Tuning a minibinder against the MRH domain of endoplasmic reticulum lectin 1

The target was the MRH domain of human endoplasmic reticulum lectin 1.

Target sequence: SSCSYRIESYWTYEVCHGKHIRQYHEEKETGQKINIHEYYLGNMLAKNLLFEKEREAEEKEKSNEIPTKNIEGQMTPYYPVGMGNGTPCSLKQNRPRSSTVMYICHPESKHEILSVAEVTTCEYEVVILTPLLCSH

Starting binder sequence: MYKLSKKQIRKIFKKLMKEMEKELKNGGDFEDEYEIFRLIAEQDGYDKEAKKLDKAYEKMVKKKKKR

The predicted pose of the binder on its target:
């Protein structure tokens, strides 16, 4: 199996497509032990019937318009995929972390993570560039 | 919610079938493409296309193991 990675100053983000989204930080401690701080931002490996019920309710409120996001000054359409059931968030009464993965057409990409943002506490947006949605 | 049309799904499926055969011959991996398509097809309700890709992927993986 393979995953896409994005290394930032503190966190490294890992997206294993169809499986999970994880952020982690490795720290060397005294005695050469490596300590890993990690949180799952979304997880599909444990099937979640409650996520499907919540998704259906939210879809009834949504517009019929194709969703767009401002990417480098351009309003760019994206294909959204929700991933819930992440690490419980203590600041949100142990609600699981969740993400929206935003797949954007990019012909020369290899499923790269363009950005990760925590848009509100323990809710994330992950932008992924993929050639799969370029059906021109 | 944004949903791909049947025409769009079929175009992606045909492209993936060609790419999967190429990657197998070159000794490459196709897992990422397979998993992303599976997510999209499942979410948009294209179960027939998802099952077809599952079967093709399983055959390709079996061929890779026999080498």

All structures and outcomes here were predicted by computer, and none was measured in the laboratory.

The first mutant combined Asp32Asn and Ile36Arg in the binder's second helix. Asp32 had hydrogen-bonded to target Ser2 and touched His17, while Ile36 sat among target His17, Tyr103, His111 and Leu132. The predicted effect on affinity was severely detrimental, and the edits were dropped. The mutant could not be placed reliably on the target. Forcing a long, charged arginine into a largely aromatic and nonpolar pocket was a plausible cause, although the edits were not separated.

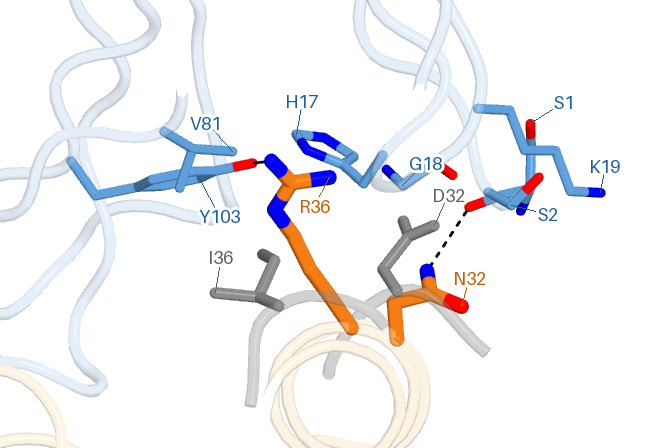
Ile36Arg and Asp32Asn, with old side chains in gray, new ones in orange and target residues, including Ser2, His17 and Tyr103, in blue. These views use one predicted model apiece and draw its polar contacts as dashes; the text counts only contacts that most of the models share.

Gln43Phe replaced a second-helix glutamine that hydrogen-bonded to target Tyr79 and the backbone of Pro80. The binder was predicted to end up binding about as well as before, so the parent sequence stood. In a shifted pose, the ring lay against target Leu49, Leu50, Phe51, Val81 and Gly82. The added nonpolar contact may simply have offset the lost hydrogen bonds.

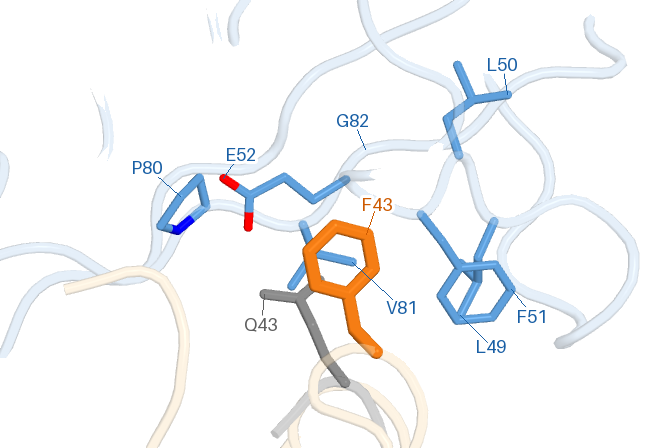
Gln43Phe beside target Leu49, Leu50, Phe51 and Val81.

The next mutant carried Tyr2Phe and Asn26Lys. Tyr2, in the binder's N-terminal loop, had rested on target Ile66, Pro67, Tyr79 and Pro80; Asn26, in the first helix, had no lasting target contact. Under these edits, predicted affinity moved downward, and neither was kept. Phe2 retained the same partners and Lys26 found none, so their own contacts did not explain the loss. Elsewhere, binder Lys3 approached target Lys53, a possible source of repulsion.

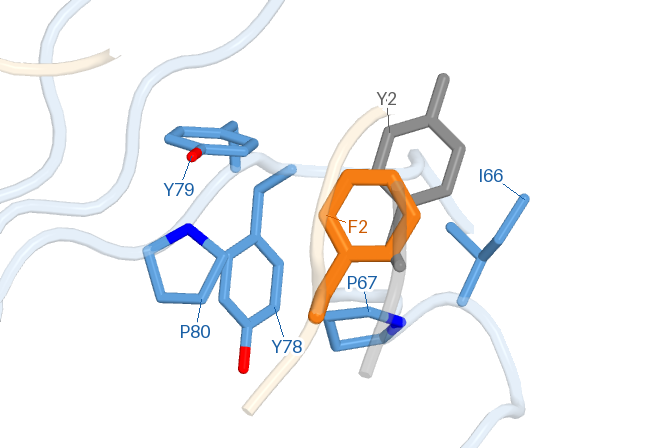
Tyr2Phe beside target Ile66, Pro67, Tyr79 and Pro80.

Met1Asn was then paired with Gln43Phe. Met1 had touched target Pro80, and Gln43 had bonded to target Tyr79 and Pro80. Essentially no effect on affinity was predicted, and the parent sequence remained. Asn1 made no stable contact, while Phe43, again in a shifted pose, met target Leu49, Phe51, Lys53, Val81 and Gly82. Since Gln43Phe alone was also neutral, the methionine probably contributed little in this setting.

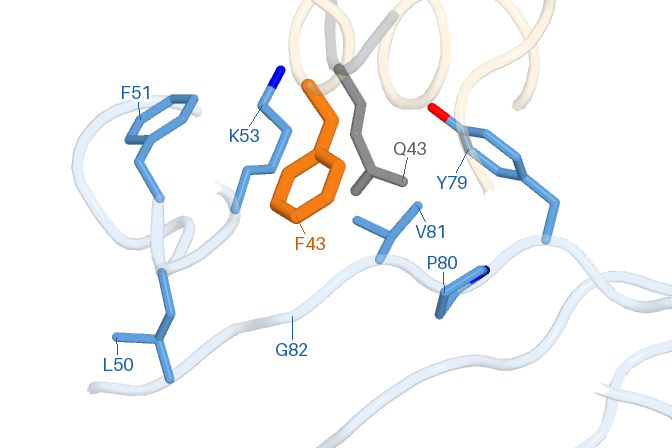
Gln43Phe beside target Phe51, Lys53, Val81 and Gly82.

Glu31Asn and Ile36Leu altered the second helix, where Glu31 touched target Ser1 and formed a salt bridge with Lys19, and Ile36 filled the pocket at target Tyr103. The binder ended up with weaker predicted binding, and the mutant was set aside. Asn31 only grazed target Ser1 and Ser2. Leu36 reached target Thr130 but left His17 and His111. Either the missing charge pair or leucine's different branching could have been responsible.

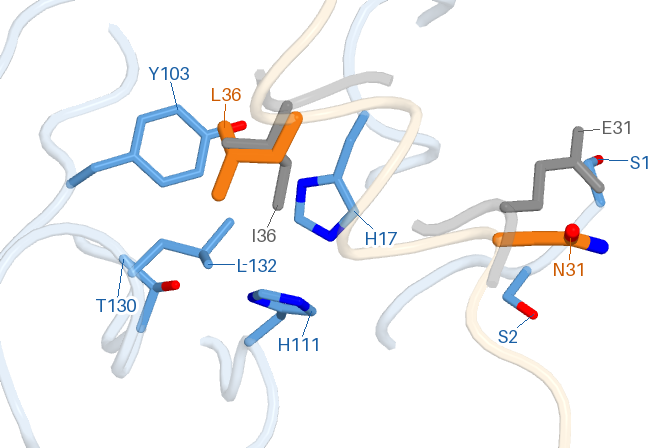
Ile36Leu and Glu31Asn with target Ser1, His17, Tyr103, Thr130 and Leu132.

Asp32Ser and Glu33Asp shortened adjacent second-helix side chains. Asp32 had contacted target Ser2 and His17; Glu33 had hydrogen-bonded to target His111 and leaned on both it and Leu132. Under this pair, computed affinity moved upward, and the mutant became the parent sequence. Ser32 still touched target Ser2, and Asp33 kept the bond to target His111 without the packing. Binder Glu23 gained a salt bridge to target Lys110, and binder Lys15 reached target Pro131. The shorter residues may together have let the first helix settle closer.

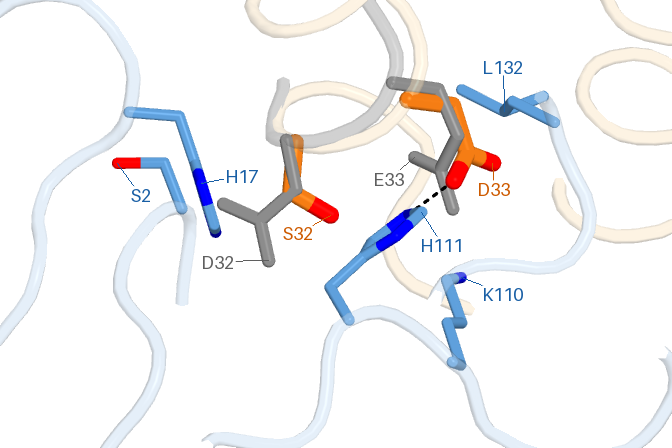
Asp32Ser and Glu33Asp with target Ser2, His17, Lys110 and His111.

Met1Lys changed the binder's first residue, which now lay against target Glu59. The predicted effect on affinity was beneficial, and the edit was carried forward. The backbone of Lys1 hydrogen-bonded to target Lys62 and Asn64, while binder Tyr2 exchanged target Tyr79 for Asn64 and Glu65. The N-terminus appeared to fit this target loop better, perhaps helped by a positive charge near the acidic Glu59 and Glu65.

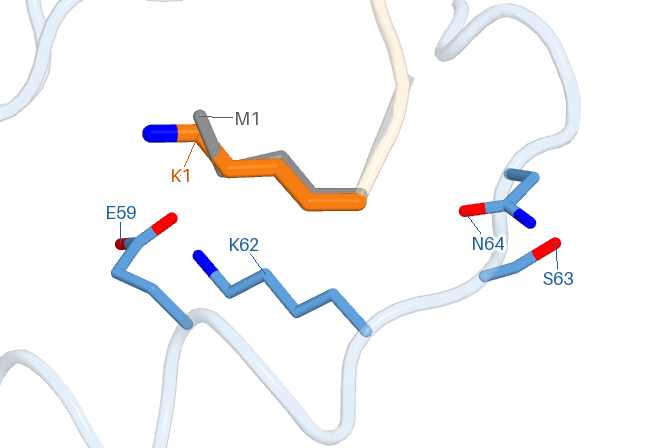
Met1Lys beside target Glu59, Lys62, Ser63 and Asn64.

Lys1Met and Asp33Glu restored two starting residues. Lys1 had bonded to target Lys62 and Asn64, and Asp33 to target His111. This binder was predicted to bind worse, and the parent sequence was retained. Met1 made a backbone bond to target Ser63 instead, and binder Tyr2 lost its hold on target Ser63, Asn64 and Glu65. Glu33 regained its packing on target His111 and Leu132. Removing the lysine probably accounted for some of the decline, leaving the share of Asp33Glu uncertain.

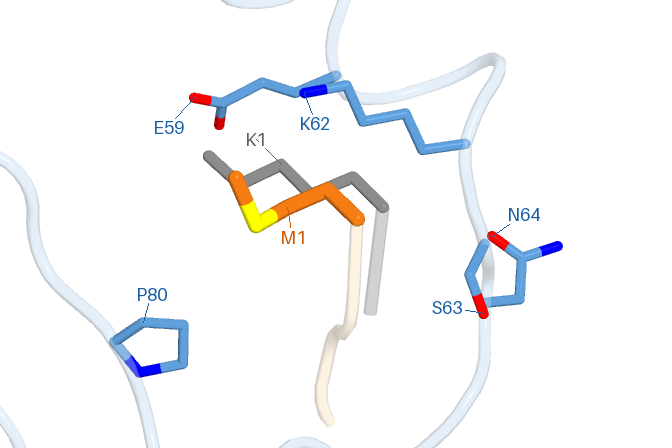
Lys1Met beside target Glu59, Lys62, Ser63 and Asn64.

Asp33Tyr and Gln43Ser changed the residues that hydrogen-bonded to target His111 and to target Tyr79 and Pro80, respectively. Under these edits, modelled affinity fell, and both were discarded. Tyr33 lay against target His111, Pro131 and Leu132 without a hydrogen bond, and Ser43 bonded to target Tyr79 but no longer reached Pro80. The extra ring contact apparently did not repay the polar interactions lost.

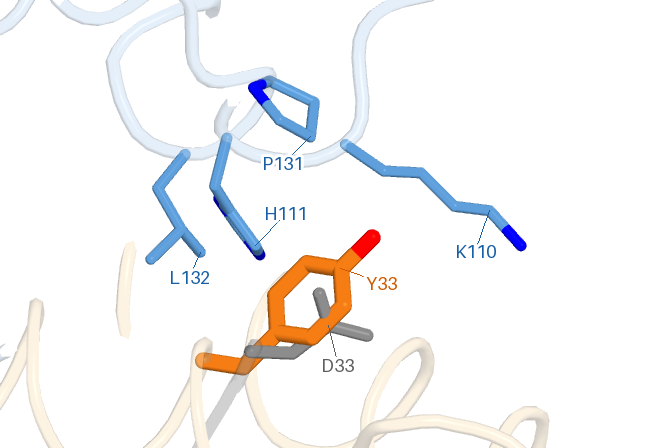
Asp33Tyr beside target Lys110, His111, Pro131 and Leu132.

Another mutant combined Gln8Ala, Met17Leu and Asp29Ser. Gln8 and Met17, in the first helix, had no persistent target partners, while Asp29, in the loop between the helices, bonded through its backbone to target Lys110. No appreciable effect on affinity was expected from the prediction, and the edits were not adopted. Ser29 preserved that bond, which needs no particular side chain. Ala8 only brushed target His136, and Leu17 stayed out of the interface.

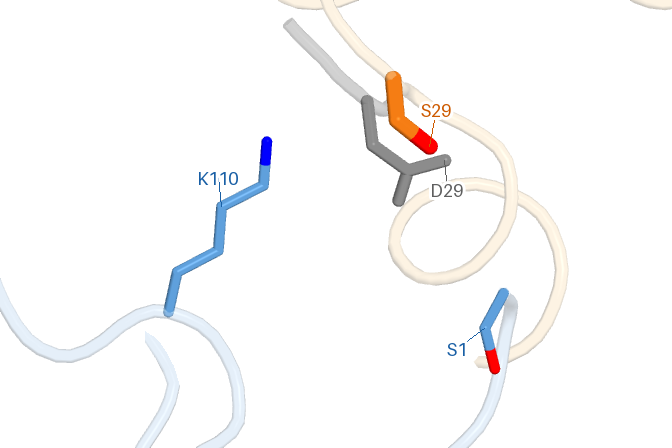
Asp29Ser with target Ser1 and Lys110.

Ser32Asn and Ile36Leu came next. Ser32 had touched target Ser2, and Ile36 had contacted target His17, Tyr103, His111 and Leu132. The binder ended up with poorer predicted binding, so the parent sequence stood. Yet Asn32 added hydrogen bonds to target Ser4 and His17, and Leu36 added target Thr130 to the pocket contacts. Elsewhere, binder Lys15 left target Leu132 and binder Asp29 left target Lys110, suggesting that local gains disturbed the wider fit. Both Leu36 mutants had fared worse, though neither isolated that edit.

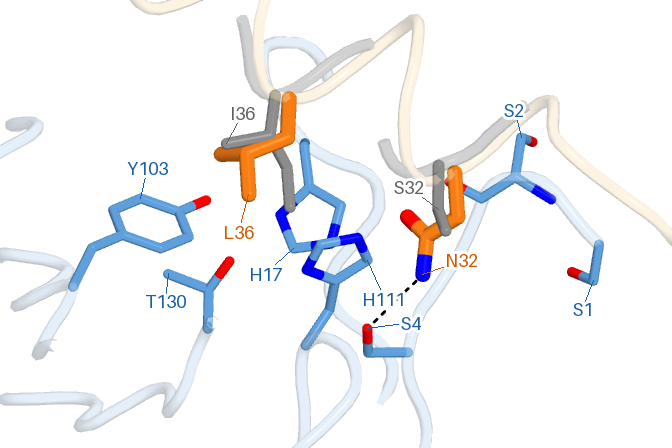
Ile36Leu and Ser32Asn with target Ser4, His17, Tyr103, His111 and Thr130.

Tyr2Phe, Asp29Ser and Leu39Thr were made together. Tyr2 had run along target Ser63 to Pro67, Asp29 had bonded to target Lys110, and Leu39, in the second helix, had touched target Gly18, Met44, Val81 and Tyr103. Under these edits, predicted affinity moved slightly upward, and all three entered the parent sequence. Phe2 added contact with target Tyr79, Ser29 added a hydrogen bond to the backbone of target Ser1, and the smaller Thr39 kept only target Gly18 and Val81. The gains may have narrowly outweighed the lost packing, but no single edit could be credited.

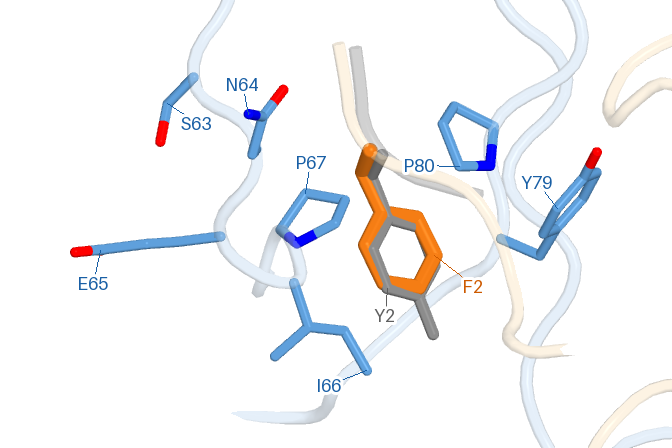
Tyr2Phe beside target Ser63 to Pro67 and Tyr79.

Lys1Gln was combined with Lys15Trp. Lys1 had rested on target Glu59 and bonded to Lys62 and Asn64; Lys15, in the first helix, had lain across target Pro131 and Leu132. The computed effect on affinity was strongly detrimental, and the mutant was dropped. The binder adopted a different pose, with Gln1 unengaged and Trp15 among target His17, Tyr103, His111 and Leu132. The bulky ring may have competed with binder Ile36 for that pocket, although the loss of Lys1 could also have mattered.

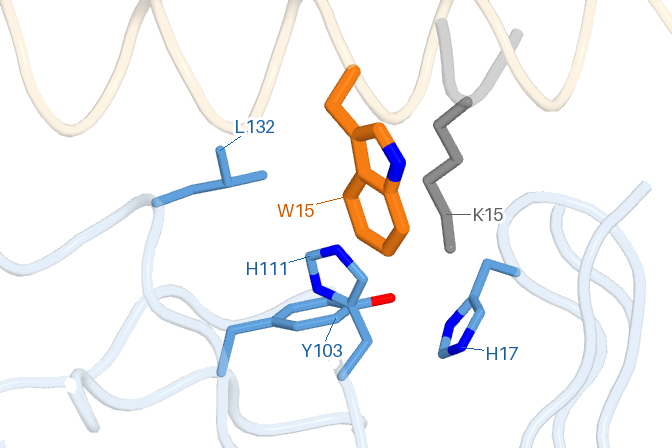
Lys15Trp with target His17, Tyr103, His111 and Leu132, the old binder superimposed on the new pose.

Lys1Gly removed the side chain that lay against target Glu59. The binder was predicted to end up binding worse, and lysine was retained. Gly1 kept the backbone bonds to target Lys62 and Asn64, but binder Phe2 lost its backbone bond to target Ser63 and its contact with Glu65. Those bonds at position 1 therefore seemed insufficient alone: lysine probably also helped through its charge or by steadying a terminus that glycine left flexible.

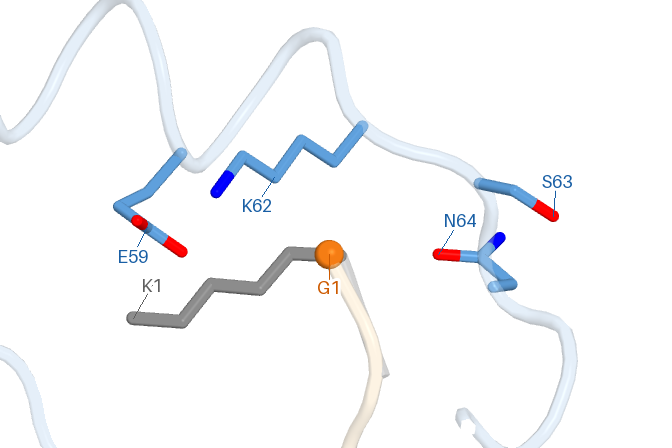
Lys1Gly beside target Glu59, Lys62, Ser63 and Asn64.

The best design carried Met1Lys, Tyr2Phe, Asp29Ser, Asp32Ser, Glu33Asp and Leu39Thr. Its interface was modelled with confidence, and it was predicted to bind far better than the starting binder.

Final binder sequence: KFKLSKKQIRKIFKKLMKEMEKELKNGGSFESDYEIFRTIAEQDGYDKEAKKLDKAYEKMVKKKKKR

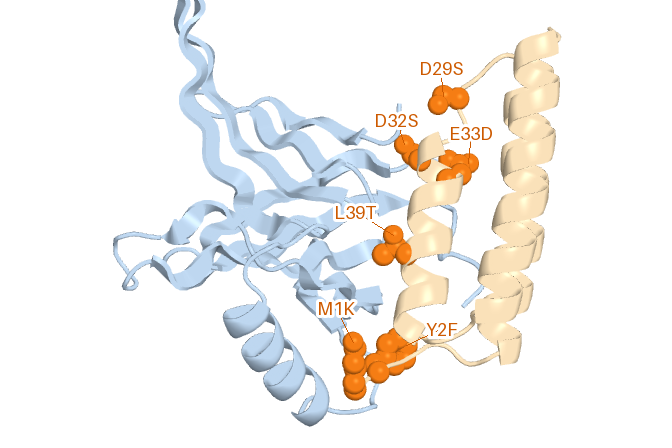
The whole final complex, with the target pale blue, the binder pale orange and side chains that differ from the start as orange spheres.

Overall, the predictions favored a binder with isoleucine at position 36, seated among target His17, Tyr103, His111 and Leu132. Beside it they favored a short pair, Ser32 and Asp33, the aspartate hydrogen-bonding to target His111 and joining binder Glu23 in salt bridges to target Lys110. Binder Lys15 and Leu16 covered target Leu132, while binder Leu4, Ile40, Gln43 and Asp44 surrounded target Tyr79 with nonpolar contacts and hydrogen bonds. Along the target loop from Lys62 to Pro67, they favored lysine at binder position 1, the preference best supported by single edits, followed by an aromatic ring. Binder position 29 tolerated serine, 39 threonine and 43 phenylalanine. The predictions disfavored glycine or methionine at position 1 and, on the evidence of combined edits only, arginine or leucine at 36, asparagine at 32, tryptophan at 15, and tyrosine at 33 paired with serine at 43.